Scientist: The target is an OmpA-like domain-containing protein from Verrucomicrobia subdivision 6, possibly a single domain of it: MRVEGHTDSDPIASVLAQYYPTNWELSTARAAAAVRTLQATGMVPAERLAAVGYGDSHPVAPNDTVEGKAKNRRVEIIFKPIPKP

The starting minibinder is: QRVIYEGEFNKNGTLTFERKSNVPESDLKVISIATKYAYKFYLKSGLKDRTVRVRIELGDDEVRIRIFIQ

Modelled complex:
């Protein structure tokens, strides 16, 4: 199971920049927090989890609208459907 | 990749989804697992004070749960 963090293209607000200097740090931190949340559910063992930050490099909508930016600020949880005999 | 569900976690702890596509019978179990992951994630995430938008998408060899952050 892969957990991806994503941001919009806005620069990090100055109050957050001491913790997350760029969208790379912010997106990676989102992925890590989501991994910890998934572990807390008890449904996924730690060895099956991976966290990846993409910064703003993988938009799903335009970054020049409020609505598009809201769609880009996201976490994605990705897994393969595995039919096993 | 197909959008199967679009919806929200509401402040009262309910998950409301609108189905956007038919689910092939072979995928019903994996989509059920995805909705369970999304629900339990929300309960543990500390986001229960607000509405959180969620999308569940089915691809050829993967399932995506997209959780939109404010």

Where do they meet?

Colleague: Binder strand 4 pairs through backbone hydrogen bonds with the target strand carrying V75, I77 and F79. Binder helix 1 lies against target residues including T37, M43 and F79. All structures and binding effects here are predictions, and experiments might show otherwise.

Scientist: Does binding survive R64F, I65F, R66N and I67W intact?

Colleague: No, it is predicted to weaken greatly. The binder loses its salt bridges to target E4 and E76 and its backbone bonds to V75 and I77, settling in a different orientation. Lost charge, added bulk or both may be responsible. The start remains the working design.

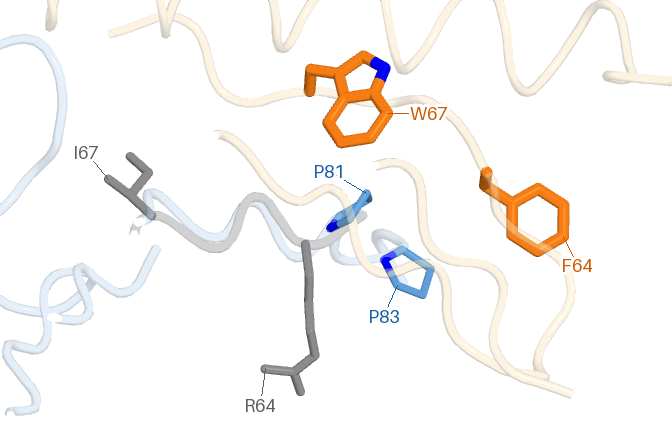
I67W and R64F near target P81 and P83, with the old binder overlaid on the new pose, old side chains gray, new ones orange and target residues blue. Only one of the repeated predictions is pictured each time, with dashes for its possible hydrogen bonds; the description keeps to bonds found in a majority of the models.

Scientist: Is binding lost with I33R, F41L and I65V?

Colleague: No, predicted binding is roughly preserved. Binder L41 adds target L38 and I77 to the phenylalanine's contacts, and R33 reaches target I82. Binder V65 keeps the backbone bond to I77 but loses the packing. The variant isn't kept.

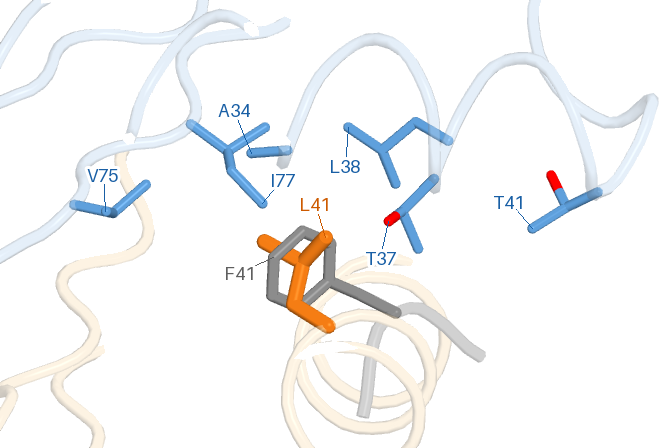
F41L with target A34, T37, L38 and I77.

Scientist: What is your best estimate: do V30A, Y37R and I69V strengthen, weaken or preserve binding?

Colleague: They about preserve it, by this estimate. Binder position 37 gives up target V44, while A30 picks up target I82 and V69 adds packing against target R73. The working design stays.

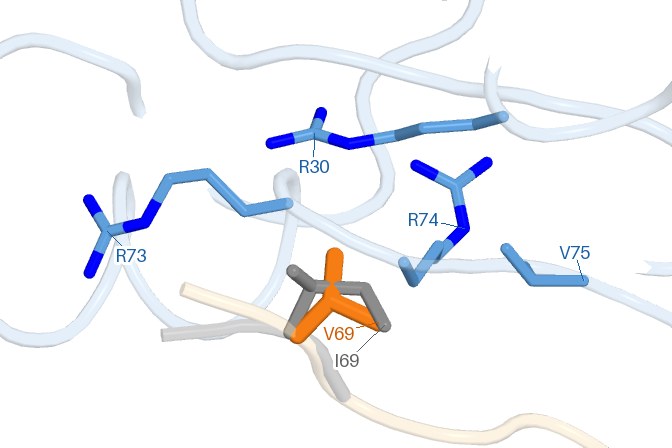
I69V with target R30, R73, R74 and V75.

Scientist: What consequence do Y37M, E62I, I67F and I69D have for binding?

Colleague: Essentially none is predicted, so they aren't adopted. Binder M37 trades target V44 for L38, while I62 and F67 keep their predecessors' contacts. Binder D69 forms a salt bridge with target R73, perhaps offsetting lost packing against R30 and R74.

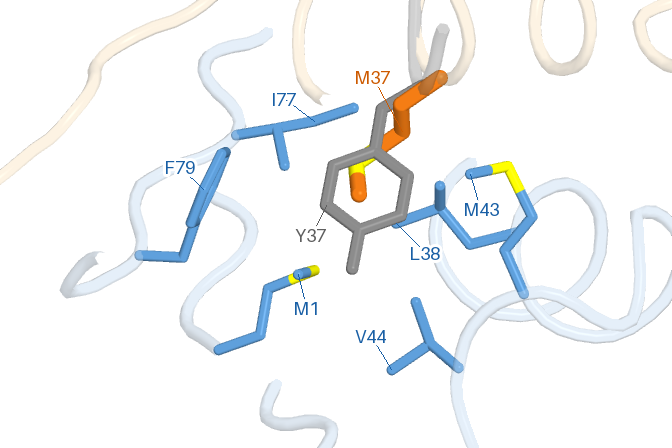
Y37M with target M1, L38, M43 and F79.

Scientist: Is the R66H, I67Q, F68D variant better, worse or the same as the working design?

Colleague: Worse, as modelled. Binder H66 makes a hydrogen bond to target E76 in place of a salt bridge, and D68 only grazes target K71 and R74, where the phenylalanine rested. Binder Q67 retains its backbone bond, suggesting that strand pairing needs side-chain support.

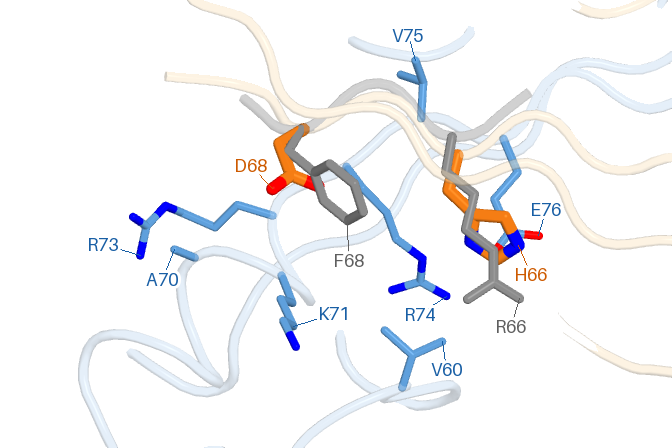
R66H and F68D with target K71, R74 and E76.

Scientist: In what direction, if any, would I33F, R53Y, V63S and R66W move binding?

Colleague: Downward, in the prediction. Binder W66 lies against target V60, R74 and E76 but cannot form a salt bridge. Binder position 33 moves from target F79 to L38 and M43. Losing the charge pair again may matter, though it isn't isolated.

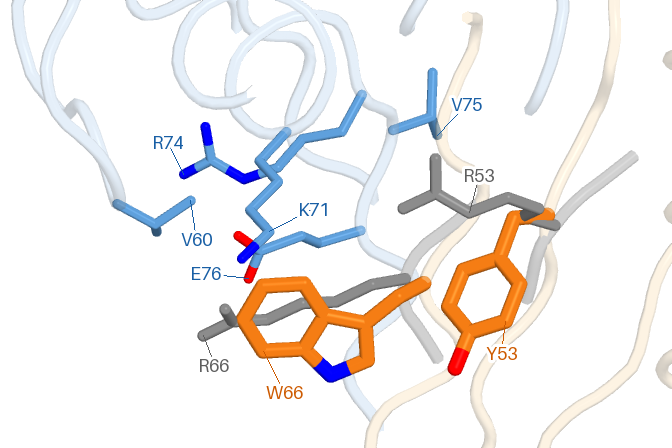
R66W and R53Y with target V60, K71, R74 and E76.

Scientist: Does binding survive S26Y, K36R, F68Y and I69L intact?

Colleague: Yes, and it is predicted to improve, making this the working design. Where serine had no stable contact, binder Y26 hydrogen-bonds to the backbone of target I82 and rests against I82 and K84. Binder K29, V30 and I33 also meet I82, and L69 adds target V75. Binder R36 only brushes target M43, and Y68 loses target R74. The new hold on the target's tail plausibly outweighs those losses.

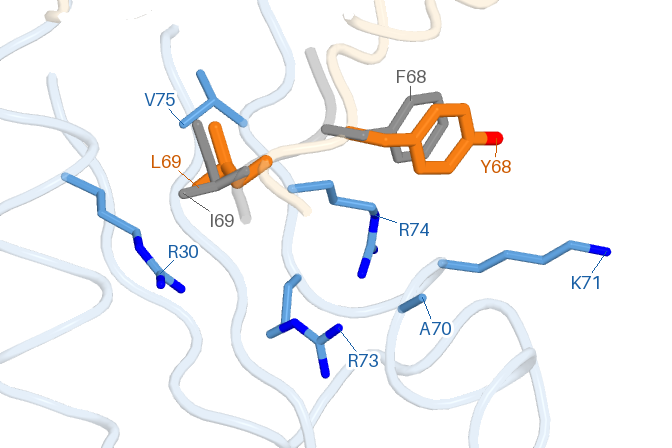
I69L and F68Y with target R30, K71, R73, R74 and V75.

Scientist: Is binding lost with Y42R, K44A and I65V?

Colleague: No, it is expected to stay about level. Binder position 42 stays off the interface, and A44 touches target T37 as lysine did. Binder V65 sheds packing against target I77 and F79 but keeps its backbone bond. Nothing carries forward.

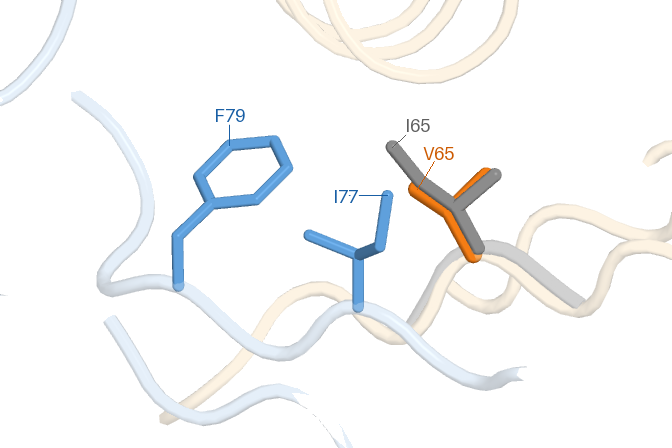
I65V with target I77 and F79.

Scientist: Would you estimate that A34E, R64N and L69E strengthen, weaken or preserve binding?

Colleague: They weaken it sharply, by this estimate. The binder sits differently, and all three positions lose their contacts. Binder A34 lay against target F79, probably a poor place for a charge, and neutral N64 cannot replace the salt bridges to target E4 and E76.

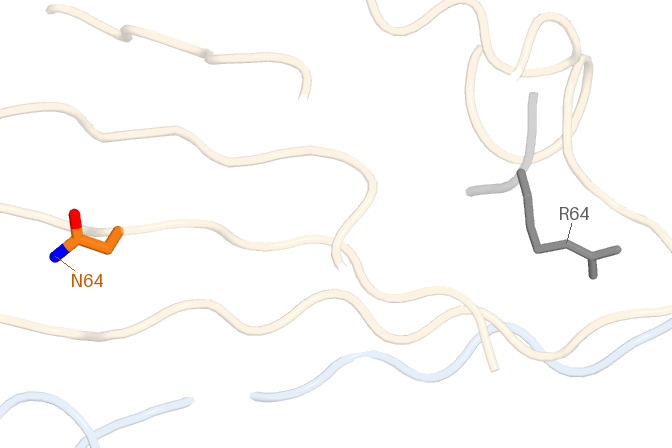
R64N, with the old binder overlaid on the new pose and no target residue near enough to draw.

Scientist: What do E25D, F41L, D49G and I65V do to binding?

Colleague: Predicted binding becomes stronger, and all four enter the working design. Binder F41 touched target A34 and V75, whereas L41 fits against A34, T37, L38 and I77, a largely nonpolar patch. Binder positions 25 and 49 make no lasting contact. F41L and I65V brought no gain earlier alongside I33R, so the benefit may depend on context or on the other substitutions.

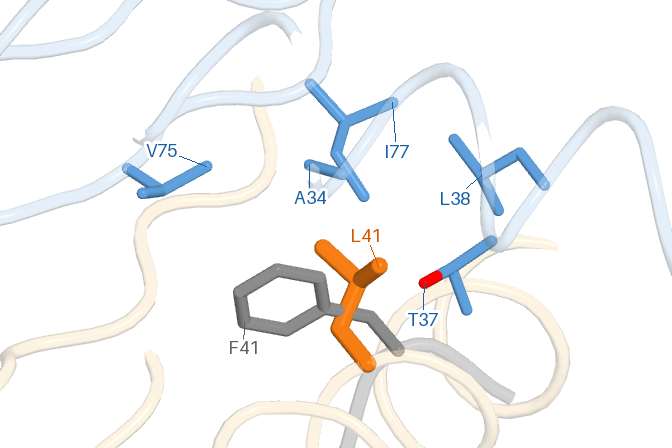
F41L with target A34, T37, L38, V75 and I77.

Scientist: Is the S32R, K40V, L58F variant better, worse or the same?

Colleague: Worse, by prediction. Binder position 40 exchanges target T41 for T37 and L38, while binder positions 32 and 58 stay off the target. Elsewhere, binder Y26 lets go of the tail, which may explain the decline, though the contacts don't show which substitution causes it.

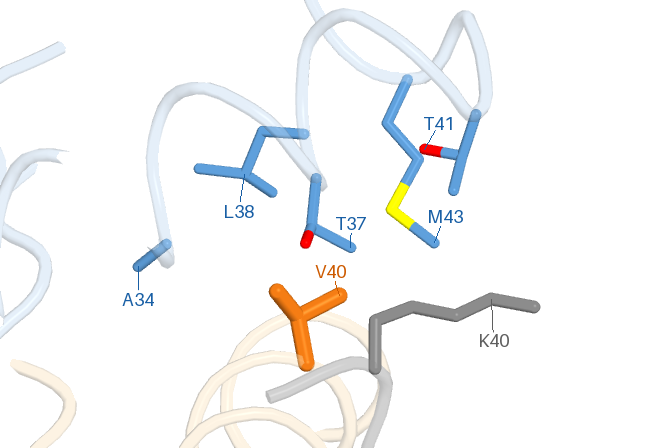
K40V with target T37, L38, T41 and M43.

Scientist: Which way, if any, would Y26S, I33K, K40F and L69I move binding?

Colleague: Downward, as computed. Binder K33 and F40 keep the same partners, and I69 loses packing against target R73. Binder S26 makes none of the tyrosine's contacts, and K29 and V30 leave target I82. Serine is probably too short to secure the tail.

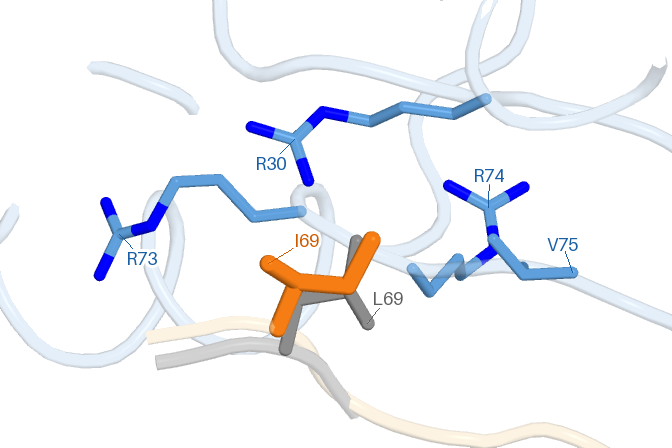
L69I with target R30, R73, R74 and V75.

Scientist: Does binding come through L41V, K44L, I67R and Y68R intact?

Colleague: No, modelled binding falls steeply. The binder takes another orientation, with all four positions disengaged and the backbone bond to target V75 gone. The new arginines may be repelled by target K71, R73 and R74, though the helix substitutions could also contribute.

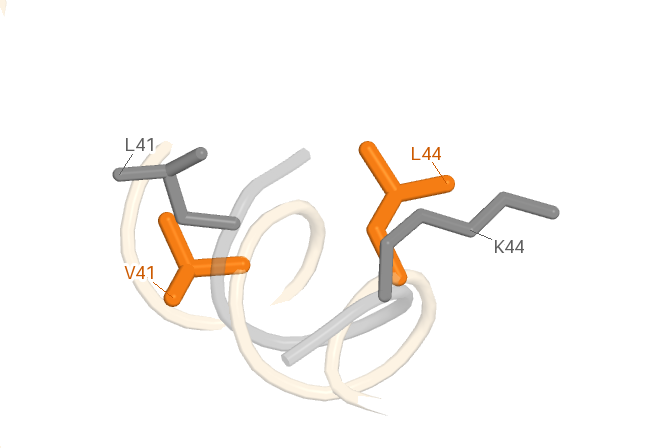
L41V and K44L, with the old binder overlaid on the new pose and no target residue near enough to draw.

Scientist: Is binding lost with V3I, R36K, Y37N and K48F?

Colleague: It declines, according to the prediction. Binder Y37 spanned target M1, L38, M43, V44 and F79, but N37 reaches only M1 and L38. Binder positions 36 and 40 also lose M43. A small polar side chain seems to cover this hydrophobic patch poorly.

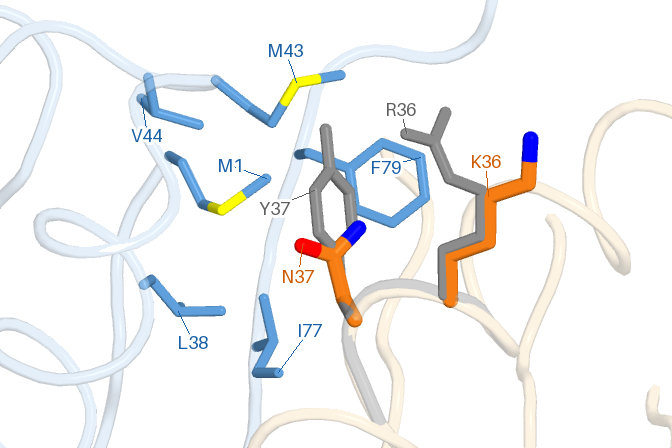
Y37N and R36K with target M1, L38, M43, V44 and F79.

Scientist: By your best estimate, do V23S, Y42R, K44A and R53P strengthen, weaken or preserve binding?

Colleague: They are expected to weaken it. Binder position 44 adds target A34, and the other substituted positions have no stable contact. Yet binder Y26 loses its hydrogen bond to the tail. Proline may distort binder strand 3, an indirect effect the contacts cannot confirm.

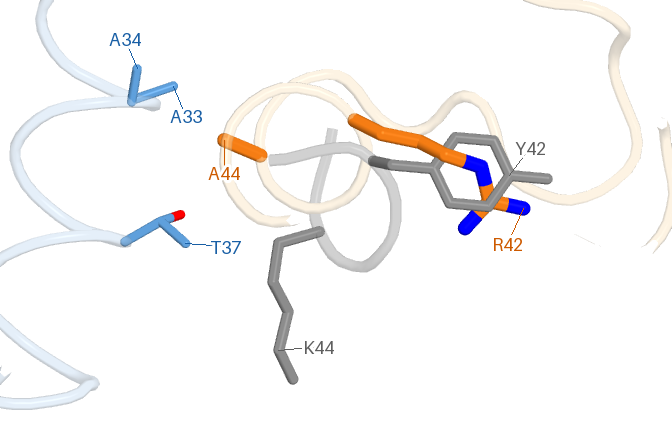
K44A and Y42R with target A33, A34 and T37.

Scientist: What consequence do V30A, R53Y, L58P and Y68S have?

Colleague: Computed binding becomes much weaker. Binder positions 26 and 30 lose target I82, Y37 loses target M1, and position 68 moves from target K71 to R74. Proline lacks the backbone NH used in strand pairing, so it might also unsettle the binder's own sheet.

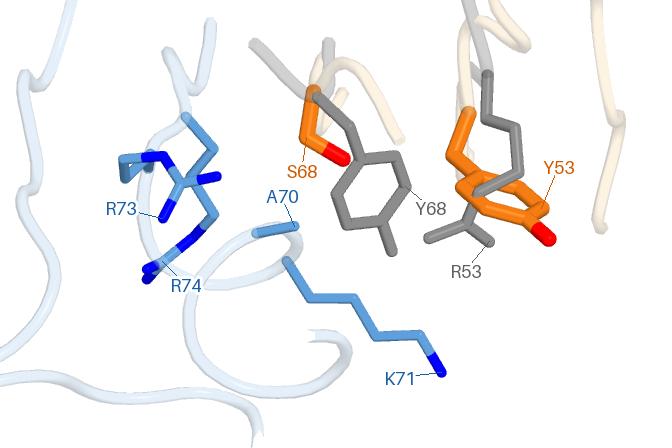
Y68S and R53Y with target A70, K71, R73 and R74.

Scientist: Is the Y26L, K44G, Y68H variant better, worse or the same as the working design?

Colleague: Worse, in the model. Binder H68 gains a hydrogen bond to the backbone of target K71, but binder L26, K29 and V30 all fail to hold the tail. Leucine lacks tyrosine's reach and hydroxyl. Binder G44 scarcely meets target T37 and may loosen its own helix.

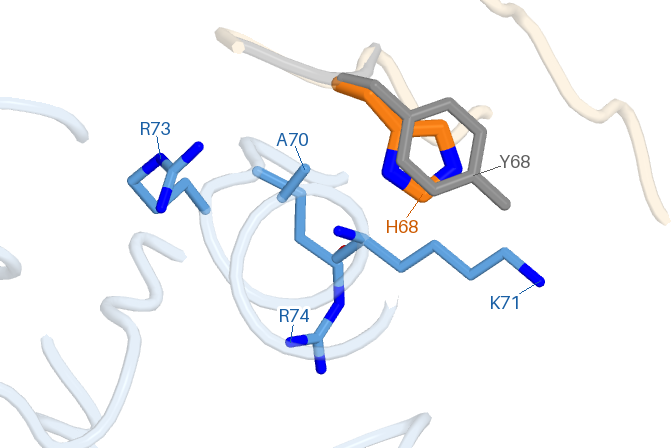
Y68H with target A70, K71, R73 and R74.

Scientist: In what direction, if any, would K40V, K44A and I67V move binding?

Colleague: Upward, by prediction, and all three are kept. Binder position 40 moves from target T41 and M43 to T37 and L38, and A44 adds target A34. Binder L41 leaves that target helix for V75 and E76, retaining I77, while binder V67 keeps its backbone bond. Smaller side chains may seat the helix better, but K40V and K44A each appeared in poorer variants, so neither earns the credit alone.

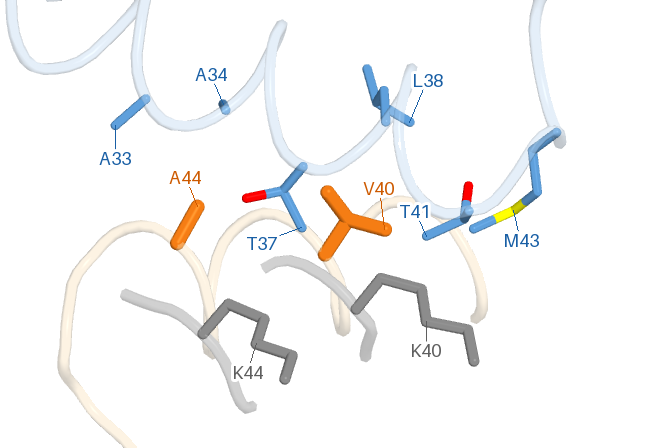
K40V and K44A with target A34, T37, L38, T41 and M43.

Scientist: Which design is best overall?

Colleague: This last one, predicted to bind far better than the start, with a confidently modelled interface. It carries E25D, S26Y, K36R, K40V, F41L, K44A, D49G, I65V, I67V, F68Y and I69L.

Its sequence is: QRVIYEGEFNKNGTLTFERKSNVPDYDLKVISIATRYAYVLYLASGLKGRTVRVRIELGDDEVRVRVYLQ

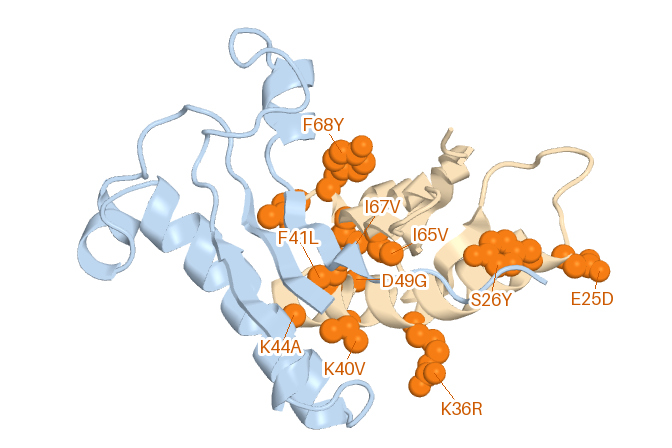
The final complex, with the target pale blue, the binder pale orange and side chains that differ from the start as orange spheres.

Scientist: What does this target want from a binder?

Colleague: The predictions favor backbone pairing from binder positions 63, 65, 67 and 69 to target F79, I77, V75 and R73, with valine sufficient at the first three. They favor binder arginines at 64 and 66 facing the target's E4 and E76 patch, tyrosine or phenylalanine at 68, and leucine at the fairly tolerant position 69.

On the binder helix, they favor tyrosine at 26 to hold the target's tail, a long side chain such as tyrosine at 37, and the compact nonpolar combination of A34, V40, L41 and A44.

Since substitutions came in groups, the warnings are inferences. The predictions argue against removing the binder's arginines at 64 and 66, placing positive charge at 67 and 68 or negative charge at 34, putting small polar residues at 37 or 68, and introducing proline into strand 3.